The target is a Sphingobium protein containing an RNA polymerase sigma factor 70 region 4 type 2 domain, and the sequence used may cover only that domain. Its site is a largely helical surface, rich in leucine and edged by charged residues, together with the N-terminal loop.

Target sequence: MTRVTLSPSDRERLRAALAQLPPLSRIVYLLHARDGRGFAEIAFLIGEDIHAVEIHLARALEQLLSALDGGADP

Starting design, a 93-residue helical minibinder: MKISPKEIGKEGAKEALKILKKYMKKRGIKSLAEAFKVQASAEAKPPEERTELERIFDSILSLMLQWLPIQLELTEEEYEKIKKEILNPPENQ

Computed backbone of the complex, before any changes:
Amino acid sequence: MTRVTLSPSDRERLRAALAQLPPLSRIVYLLHARDGRGFAEIAFLIGEDIHAVEIHLARALEQLLSALDGGADP
Amino acid sequence: MKISPKEIGKEGAKEALKILKKYMKKRGIKSLAEAFKVQASAEAKPPEERTELERIFDSILSLMLQWLPIQLELTEEEYEKIKKEILNPPENQ
């Protein structure tokens, strides 16, 4: 079975991108993607409406995937 | 789609993103925020009431979202520290 993992360089870029996210975007992403919490629960936890959660997730995903697109790291 | 987040790689994630973008263009969805609105709508209803678009977006977005934190390798200690600092910051001045 082939285990698929990122290179150390790609992982370091992901961790840097996570750390550079605004704090609320960072925690919204982790609550949803890692903990599996739903949009309404996250909105309650951070004190914002569901549409803010949608925006936080979109920003987080864009930045994390952009770190992996490889255009900035030859 | 039955692929586990642990089994996709960087290329698999890029293909999932291309598929997502193809459906976004086909349905006139212009931003990831709008795509997440579709996922939020799917989460708000029973599985049998979800549209085809909702099921597709929920599946692709969930795969990509779950794949990334696995690759980050955040420990539980690191994650709990992040949660505490953001959701329950110290009162100390």
């Amino acid at each position: 079975m082939t285990r698929v993992t990122l290179s150390p360089s790609d992982r370091e870029r992901l961790r840097a991108a996570l750390a550079q996210l605004p704090p609320l975007s960072r925690i919204v992403y982790l609550l949803h993607a890692r903990d599996g919490r739903g949009f309404a629960e996250i909105a309650f936890l951070i004190g914002e409406d569901i549409h803010a959660v949608e925006i936080h997730l979109a920003r987080a995903l864009e930045q994390l995937l952009s770190a992996l697109d490889g255009g900035a790291d030859p | 789609m039955k692929i586990s987040p642990k089994e996709i790689g960087k290329e698999g994630a890029k293909e999932a993103l291309k598929i997502l973008k193809k459906y976004m263009k086909k349905r006139g969805i212009k931003s990831l925020a709008e795509a997440f609105k579709v996922q939020a709508s799917a989460e708000a209803k029973p599985p049998e009431e979800r549209t085809e678009l909702e099921r597709i977006f929920d599946s692709i977005l969930s795969l990509m979202l779950q794949w990334l934190p696995i690759q980050l390798e955040l420990t539980e200690e690191e994650y709990e520290k992040i949660k505490k600092e953001i959701l329950n910051p110290p009162e100390n001045q």

Nothing here is measured in a laboratory; every structure and every effect comes from computational prediction. All mutations are in the binder, and each trial is compared with the template, the best design up to that point.

Trial 1, p.Pro46Lys, leaves predicted binding essentially unchanged. This loop position makes no consistent contact with the target as either proline or lysine, so the added charge has no evident partner. Pro46 stays.

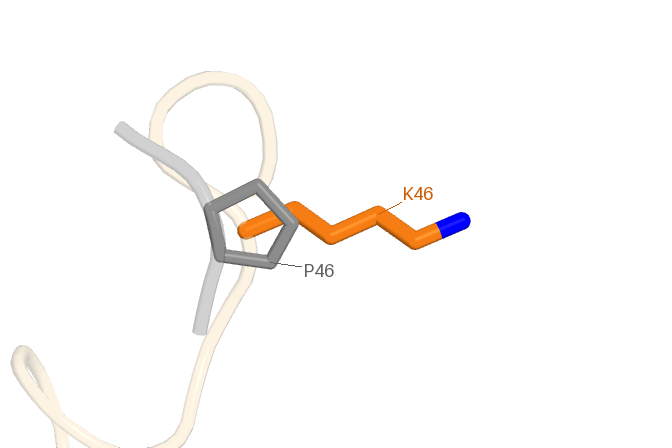
The p.Pro46Lys site, with no target residue near enough to draw; close-ups show the old side chain in gray, the new in orange and target residues in blue. Dashes in these pictures mark polar contacts in a single prediction; a bond that most other predictions lack is treated as absent in the text.

In trial 2, p.Ala13Ile is predicted to stabilize the complex. Ala13 in helix 1 has no lasting target contact, whereas isoleucine just reaches target Leu65. Binder Ile8 and Ile70 also pick up contacts with target Thr5 and Val4, while binder Lys10 loses a hydrogen bond. The larger hydrophobic side chain may help seat the helix, though its direct contact is slight. Ile13 enters the template.

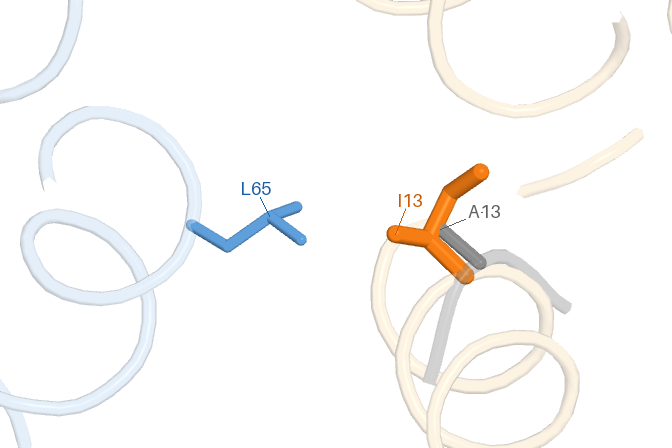
p.Ala13Ile beside target Leu65.

Trial 3 introduces p.Ile86Thr, and predicted binding is weaker. Both side chains lie against target Pro23 and Ile27 from helix 4, so the local contacts do not explain the decline. Farther away, binder Ile8, Ile70 and Gln71 lose contacts with the target's N-terminal loop. The template keeps Ile86.

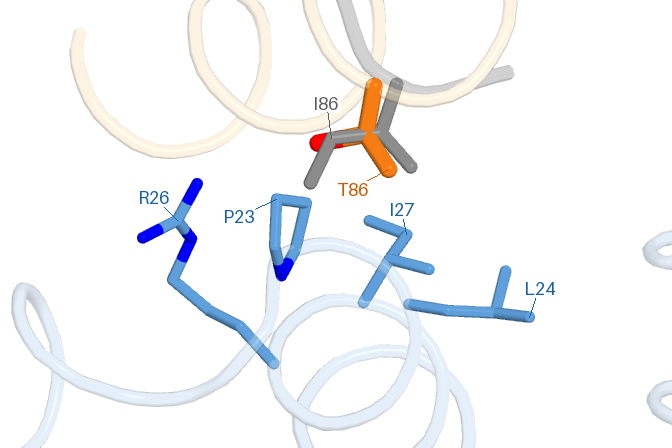
p.Ile86Thr with target Pro23, Leu24, Arg26 and Ile27.

With p.Lys37Arg in trial 4, the prediction hardly moves. Lys37 in helix 2 rests against target Glu54; arginine adds a salt bridge to it and reaches target His51. Such exposed charge pairs often yield little because they compete with water. The mutation is not kept.

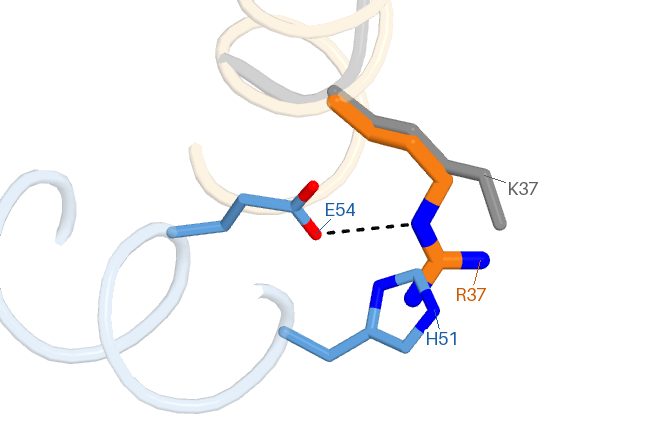
p.Lys37Arg with target His51 and Glu54.

Trial 5, p.Leu61Thr, is predicted to destabilize the complex greatly. Binder Leu61 in helix 3 only grazes the target's own Leu61, and threonine loses that touch, which seems too little to explain the effect. Threonine is more polar and less suited to a helix, so it may disturb the binder's internal packing; consistent with a shift, binder Leu65 and Ile70 lose contacts too. The leucine is retained.

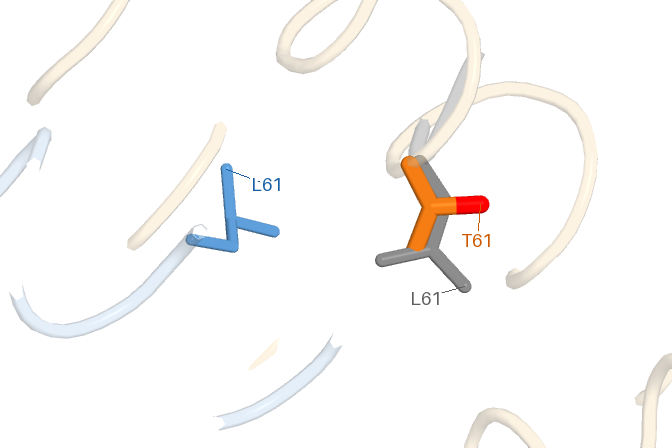
p.Leu61Thr opposite target Leu61.

In trial 6, p.Ala33Val + p.Asp58Tyr gives weaker predicted binding. Valine extends the helix 2 contact from target Ile55 to target Ala58, while binder position 58 stays clear of the target as either residue. Binder Ile8, Leu65 and Ile70 lose contacts. The cost cannot be assigned to either mutation, and the pair is dropped.

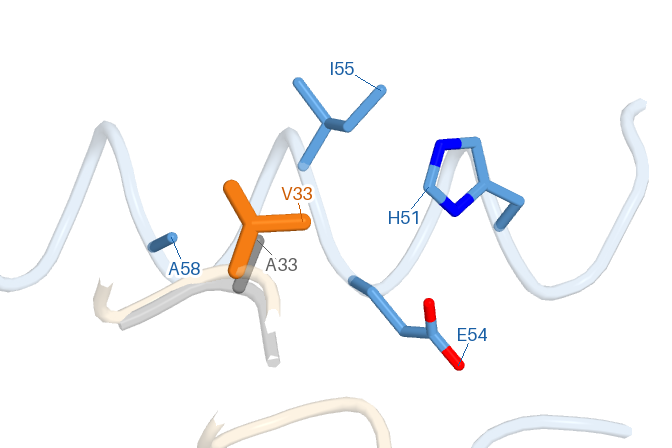
p.Ala33Val with target His51, Glu54, Ile55 and Ala58.

Trial 7 combines p.Ala33Val + p.Pro69Ala, and predicted binding is stronger. Val33 again meets target Ile55 and Ala58. In helix 3, Pro69 lies against target Ala33 and Arg34; alanine keeps the former contact, and the backbones of binder Ala69 and Leu65 now hydrogen-bond with target Tyr29. Removing proline may let the helix settle more regularly, but neither change is tested alone. The Ile8 and Ile70 contacts vanish here too, so their loss need not be costly. Both mutations are carried forward.

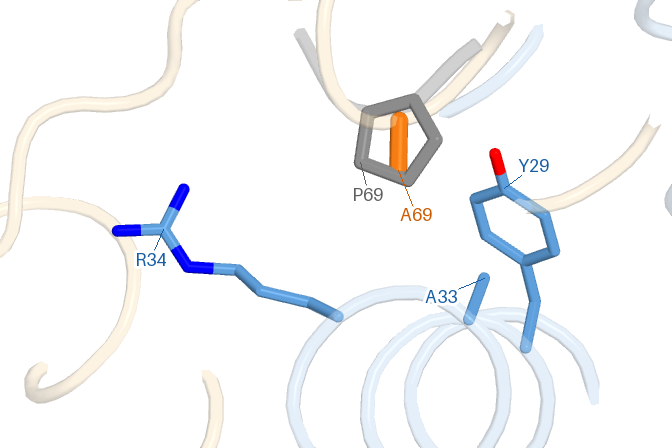
p.Pro69Ala with target Tyr29, Ala33 and Arg34.

Trial 8 applies p.Ile86Thr to this template, with no appreciable predicted effect. Threonine preserves the contacts with target Pro23 and Ile27, and binder Tyr79 and Ile82 each gain an interaction. The contrast with trial 3 suggests that tolerance here depends on the rest of the design. Ile86 remains.

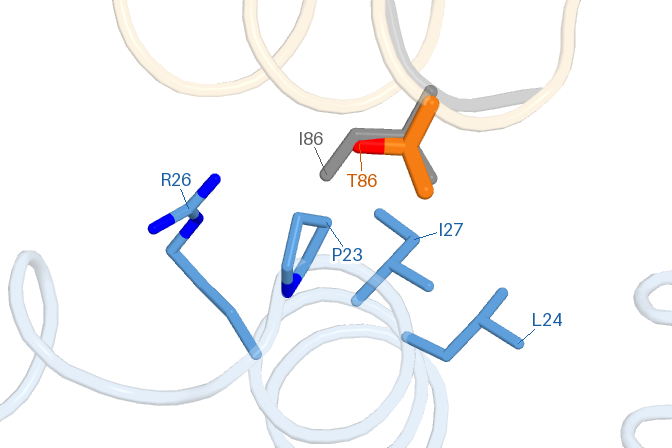
p.Ile86Thr on the updated template, near target Pro23, Arg26 and Ile27.

The pair in trial 9, p.Phe36Leu + p.Ile82Pro, is predicted to destabilize the complex. Phe36 in helix 2 spans target Glu54, Leu57, Ala58 and Leu61; leucine gives up Glu54 and Leu61 while reaching target Phe39. Pro82 loses isoleucine's packing on target Leu30, only brushes target Ile27 and may distort helix 4. Either change could be responsible, and neither is kept.

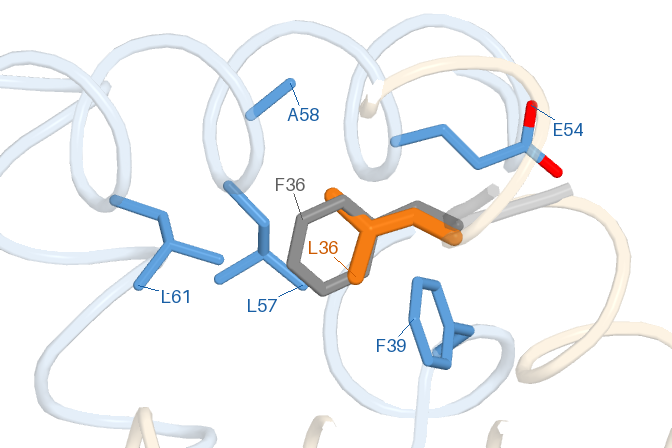
p.Phe36Leu with target Phe39, Glu54, Leu57, Ala58 and Leu61.

Trial 10, p.Lys10His, is neutral in the prediction. Histidine in helix 1 gives up lysine's salt bridge to target Asp10, keeps contact with target Leu6 and adds target Leu68. The charge pair appears dispensable, or is offset by the new packing. Lys10 stays.

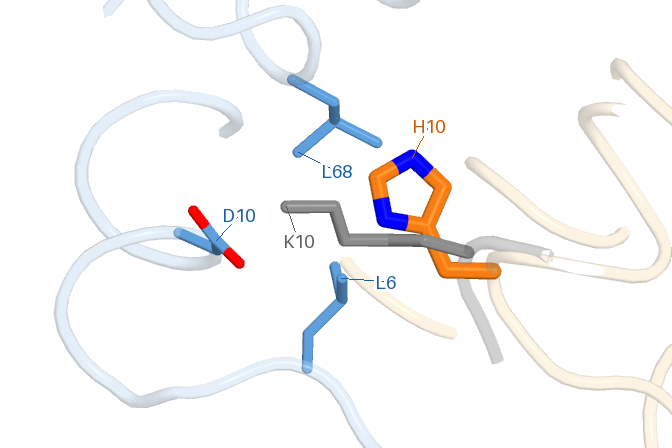
p.Lys10His with target Leu6, Asp10 and Leu68.

In trial 11, p.Val33Ser leaves predicted binding about level. Serine still touches target Ile55 but no longer target Ala58. Valine's extra bulk thus seems unnecessary, which points toward Ala69 as the source of the gain in trial 7. The template keeps Val33.

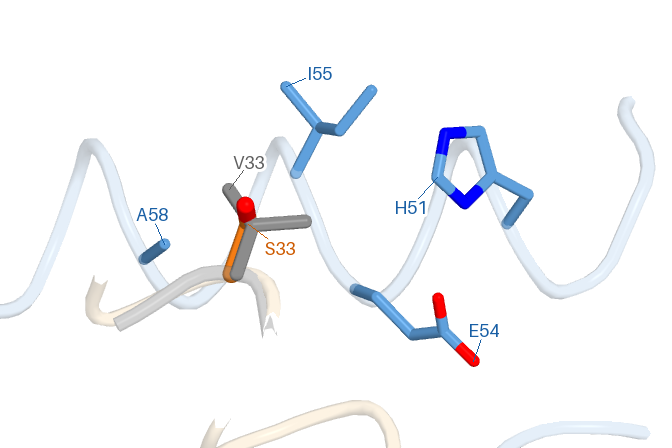
p.Val33Ser with target His51, Glu54, Ile55 and Ala58.

Trial 12 tests p.Lys37Arg + p.Met64Ile, and predicted binding is much the same. Arginine again forms a salt bridge with target Glu54. In helix 3, isoleucine only skims target Leu61 and Leu65, against which the longer methionine packs. Both changes may be minor, or they may cancel. Neither is adopted.

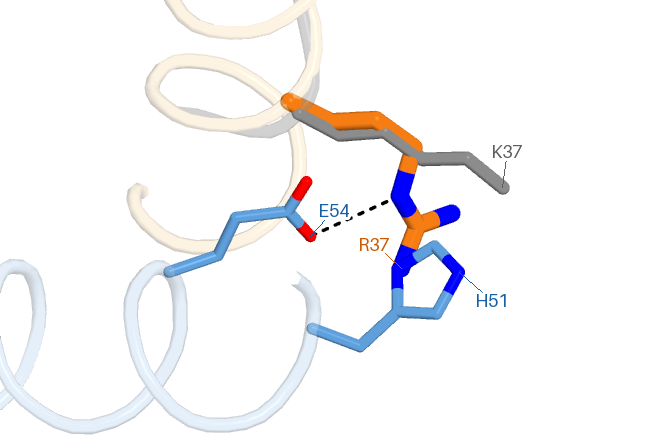
p.Lys37Arg in the double mutant, with target His51 and Glu54.

With p.Phe36Tyr + p.Gln39Trp in trial 13, predicted binding is far weaker. Tyr36 gains target Phe39 but loses target Leu61. Trp39 keeps glutamine's contact with target Phe39 and adds target His32. Enlarging side chains one helical turn apart may crowd this face of helix 2 despite the new contacts. The pair is discarded.

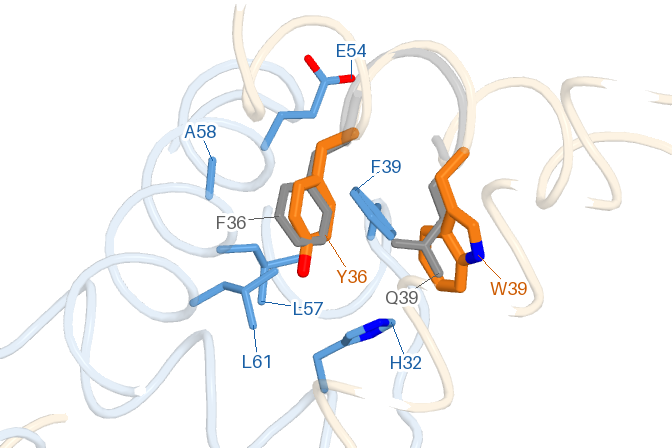
p.Phe36Tyr + p.Gln39Trp with target His32, Phe39, Glu54, Leu57, Ala58 and Leu61.

Trial 14 takes p.Phe36Tyr alone, which is predicted to destabilize the complex, though less severely. Tyrosine keeps all of phenylalanine's partners and adds target Phe39, but its hydroxyl makes no hydrogen bond to the target. Placing that polar group in a mostly hydrophobic pocket plausibly carries a cost, and Trp39 appears to add to it in trial 13. Phe36 is retained.

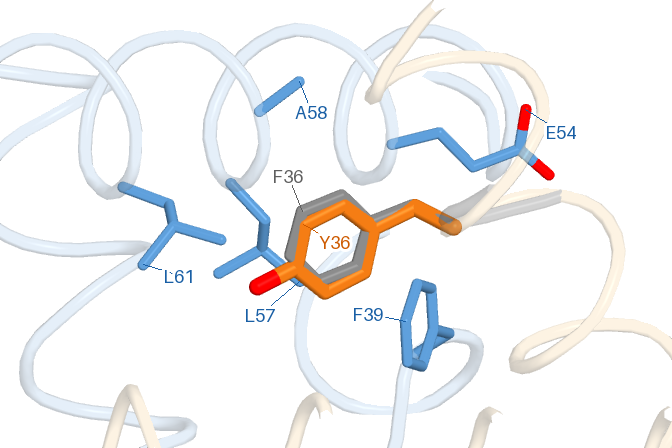
p.Phe36Tyr with target Phe39, Glu54, Leu57, Ala58 and Leu61.

In trial 15, p.Leu65Val makes little predicted difference. Valine in helix 3 keeps both the packing and the backbone hydrogen bond with target Tyr29, and exchanges target Leu61 for target Ala33. Either aliphatic side chain seems adequate, and the leucine stays.

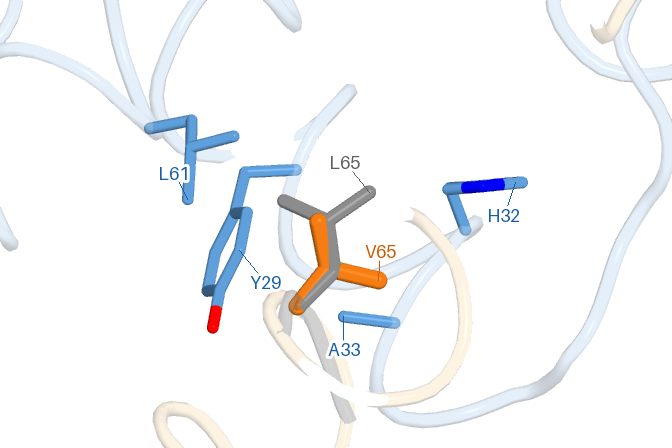
p.Leu65Val with target Tyr29, His32, Ala33 and Leu61.

Trial 16, p.Leu68Ile, has no clear effect on predicted binding. Both isomers fit against target Leu14, Leu64 and Leu65 from helix 3, so this hydrophobic patch appears to tolerate different branching. The template is unchanged.

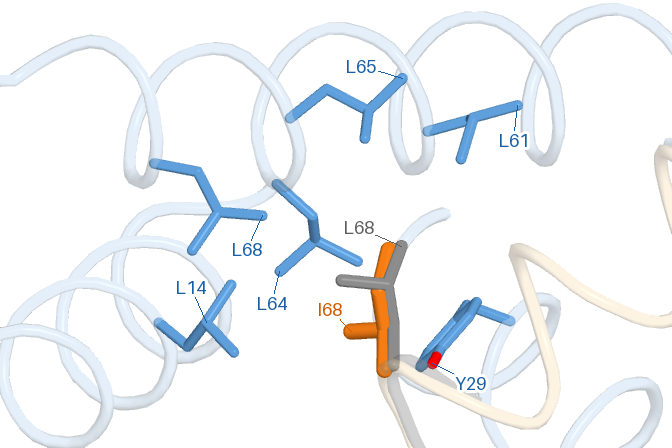
p.Leu68Ile among target Leu14, Tyr29, Leu61, Leu64, Leu65 and Leu68.

Trial 17 introduces p.Leu17Tyr and is predicted to stabilize the complex. Both residues pack on target Leu65 from helix 1. Binder Tyr79 gains a hydrogen bond to the backbone of target Leu30, while binder Leu68 loses target Leu65. The ring may cover that leucine more fully, but the contacts give no clear explanation. Tyr17 joins the template.

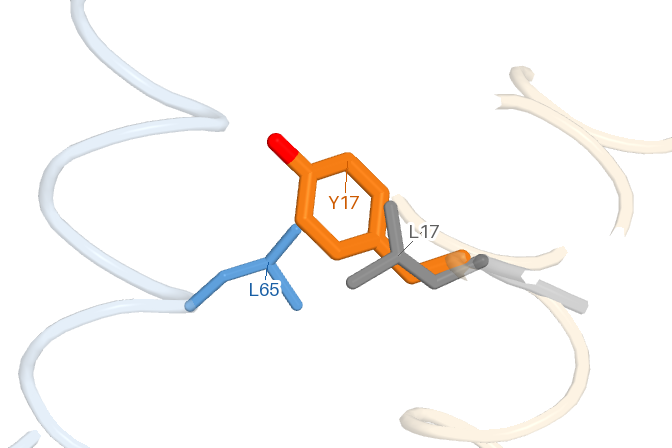
p.Leu17Tyr beside target Leu65.

For p.Lys10Tyr + p.Gln71Trp in trial 18, predicted binding is weaker. Tyr10 trades the salt bridge with target Asp10 for a hydrogen bond to target Asp69. Gln71 in helix 3 hydrogen-bonds to the backbone of target Arg3, Thr5 and Leu6; tryptophan loses these bonds and packs against target Leu6, Leu14 and Leu68. Since histidine is tolerated at position 10, losing the glutamine is the likelier cause, though it is not isolated. Neither mutation is kept.

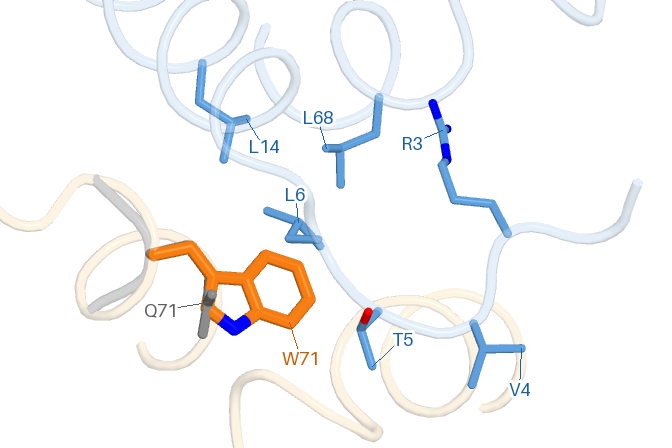
p.Gln71Trp with target Arg3, Val4, Thr5, Leu6, Leu14 and Leu68.

Trial 19, p.Lys6Glu, leaves the predicted stability of the complex about the same. Lysine in this loop lightly touches target Met1, whereas glutamate packs against it and hydrogen-bonds to its backbone. A chain end is usually mobile, which may limit the benefit. Lys6 stays.

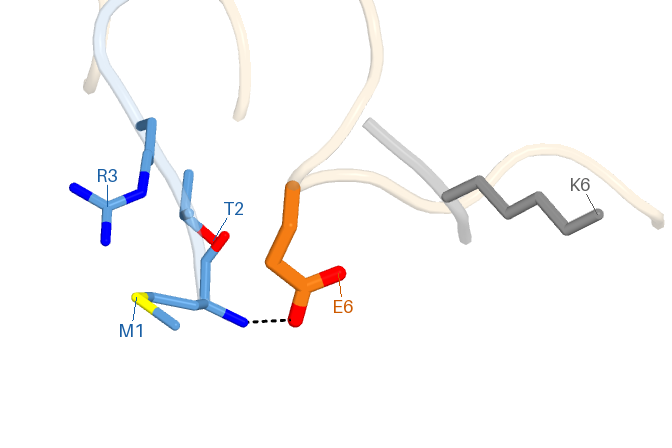
p.Lys6Glu with target Met1, Thr2 and Arg3, the old binder superimposed on the new pose.

The best design is that of trial 17, carrying p.Ala13Ile + p.Leu17Tyr + p.Ala33Val + p.Pro69Ala. Its interface is modelled with confidence, and its predicted binding is far stronger than that of the starting design.

Final sequence: MKISPKEIGKEGIKEAYKILKKYMKKRGIKSLVEAFKVQASAEAKPPEERTELERIFDSILSLMLQWLAIQLELTEEEYEKIKKEILNPPENQ

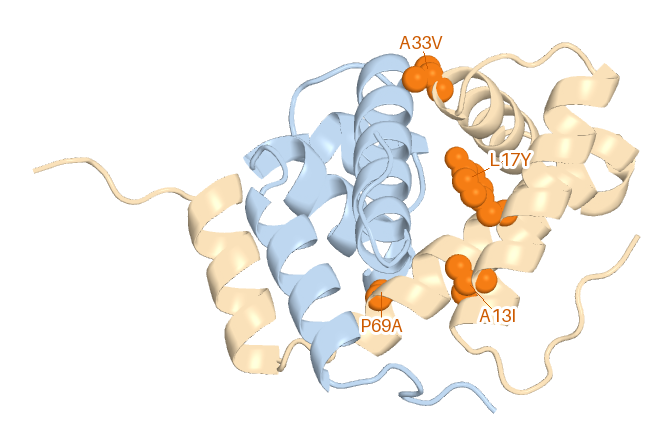
The whole final complex, with the target pale blue, the binder pale orange and side chains that differ from the start as orange spheres.

The predictions favor a binder that covers this target's hydrophobic patches with closely fitted side chains. Binder Phe36 suits the pocket of target Leu57, Ala58 and Leu61, and large hydrophobic or aromatic residues at binder positions 13 and 17 are favored near target Leu65. Helix 3 does best with leucine at 61, aliphatic residues at 65 and 68, and probably alanine rather than proline at 69, beside target Tyr29. Binder Gln71 supplies an amide for the target's N-terminal backbone. Binder Leu32, Leu72, Leu74 and Tyr79 also pack into the modelled interface, but their requirements are untested.

The predictions disfavor threonine at binder position 61 and tyrosine at 36, especially alongside tryptophan at 39. Proline at 82 and tryptophan at 71 are suspect, although each is seen only with another mutation, and threonine at 86 offers no gain and can be costly. Extra salt bridges or hydrogen bonds from positions 37 and 6 bring no predicted benefit.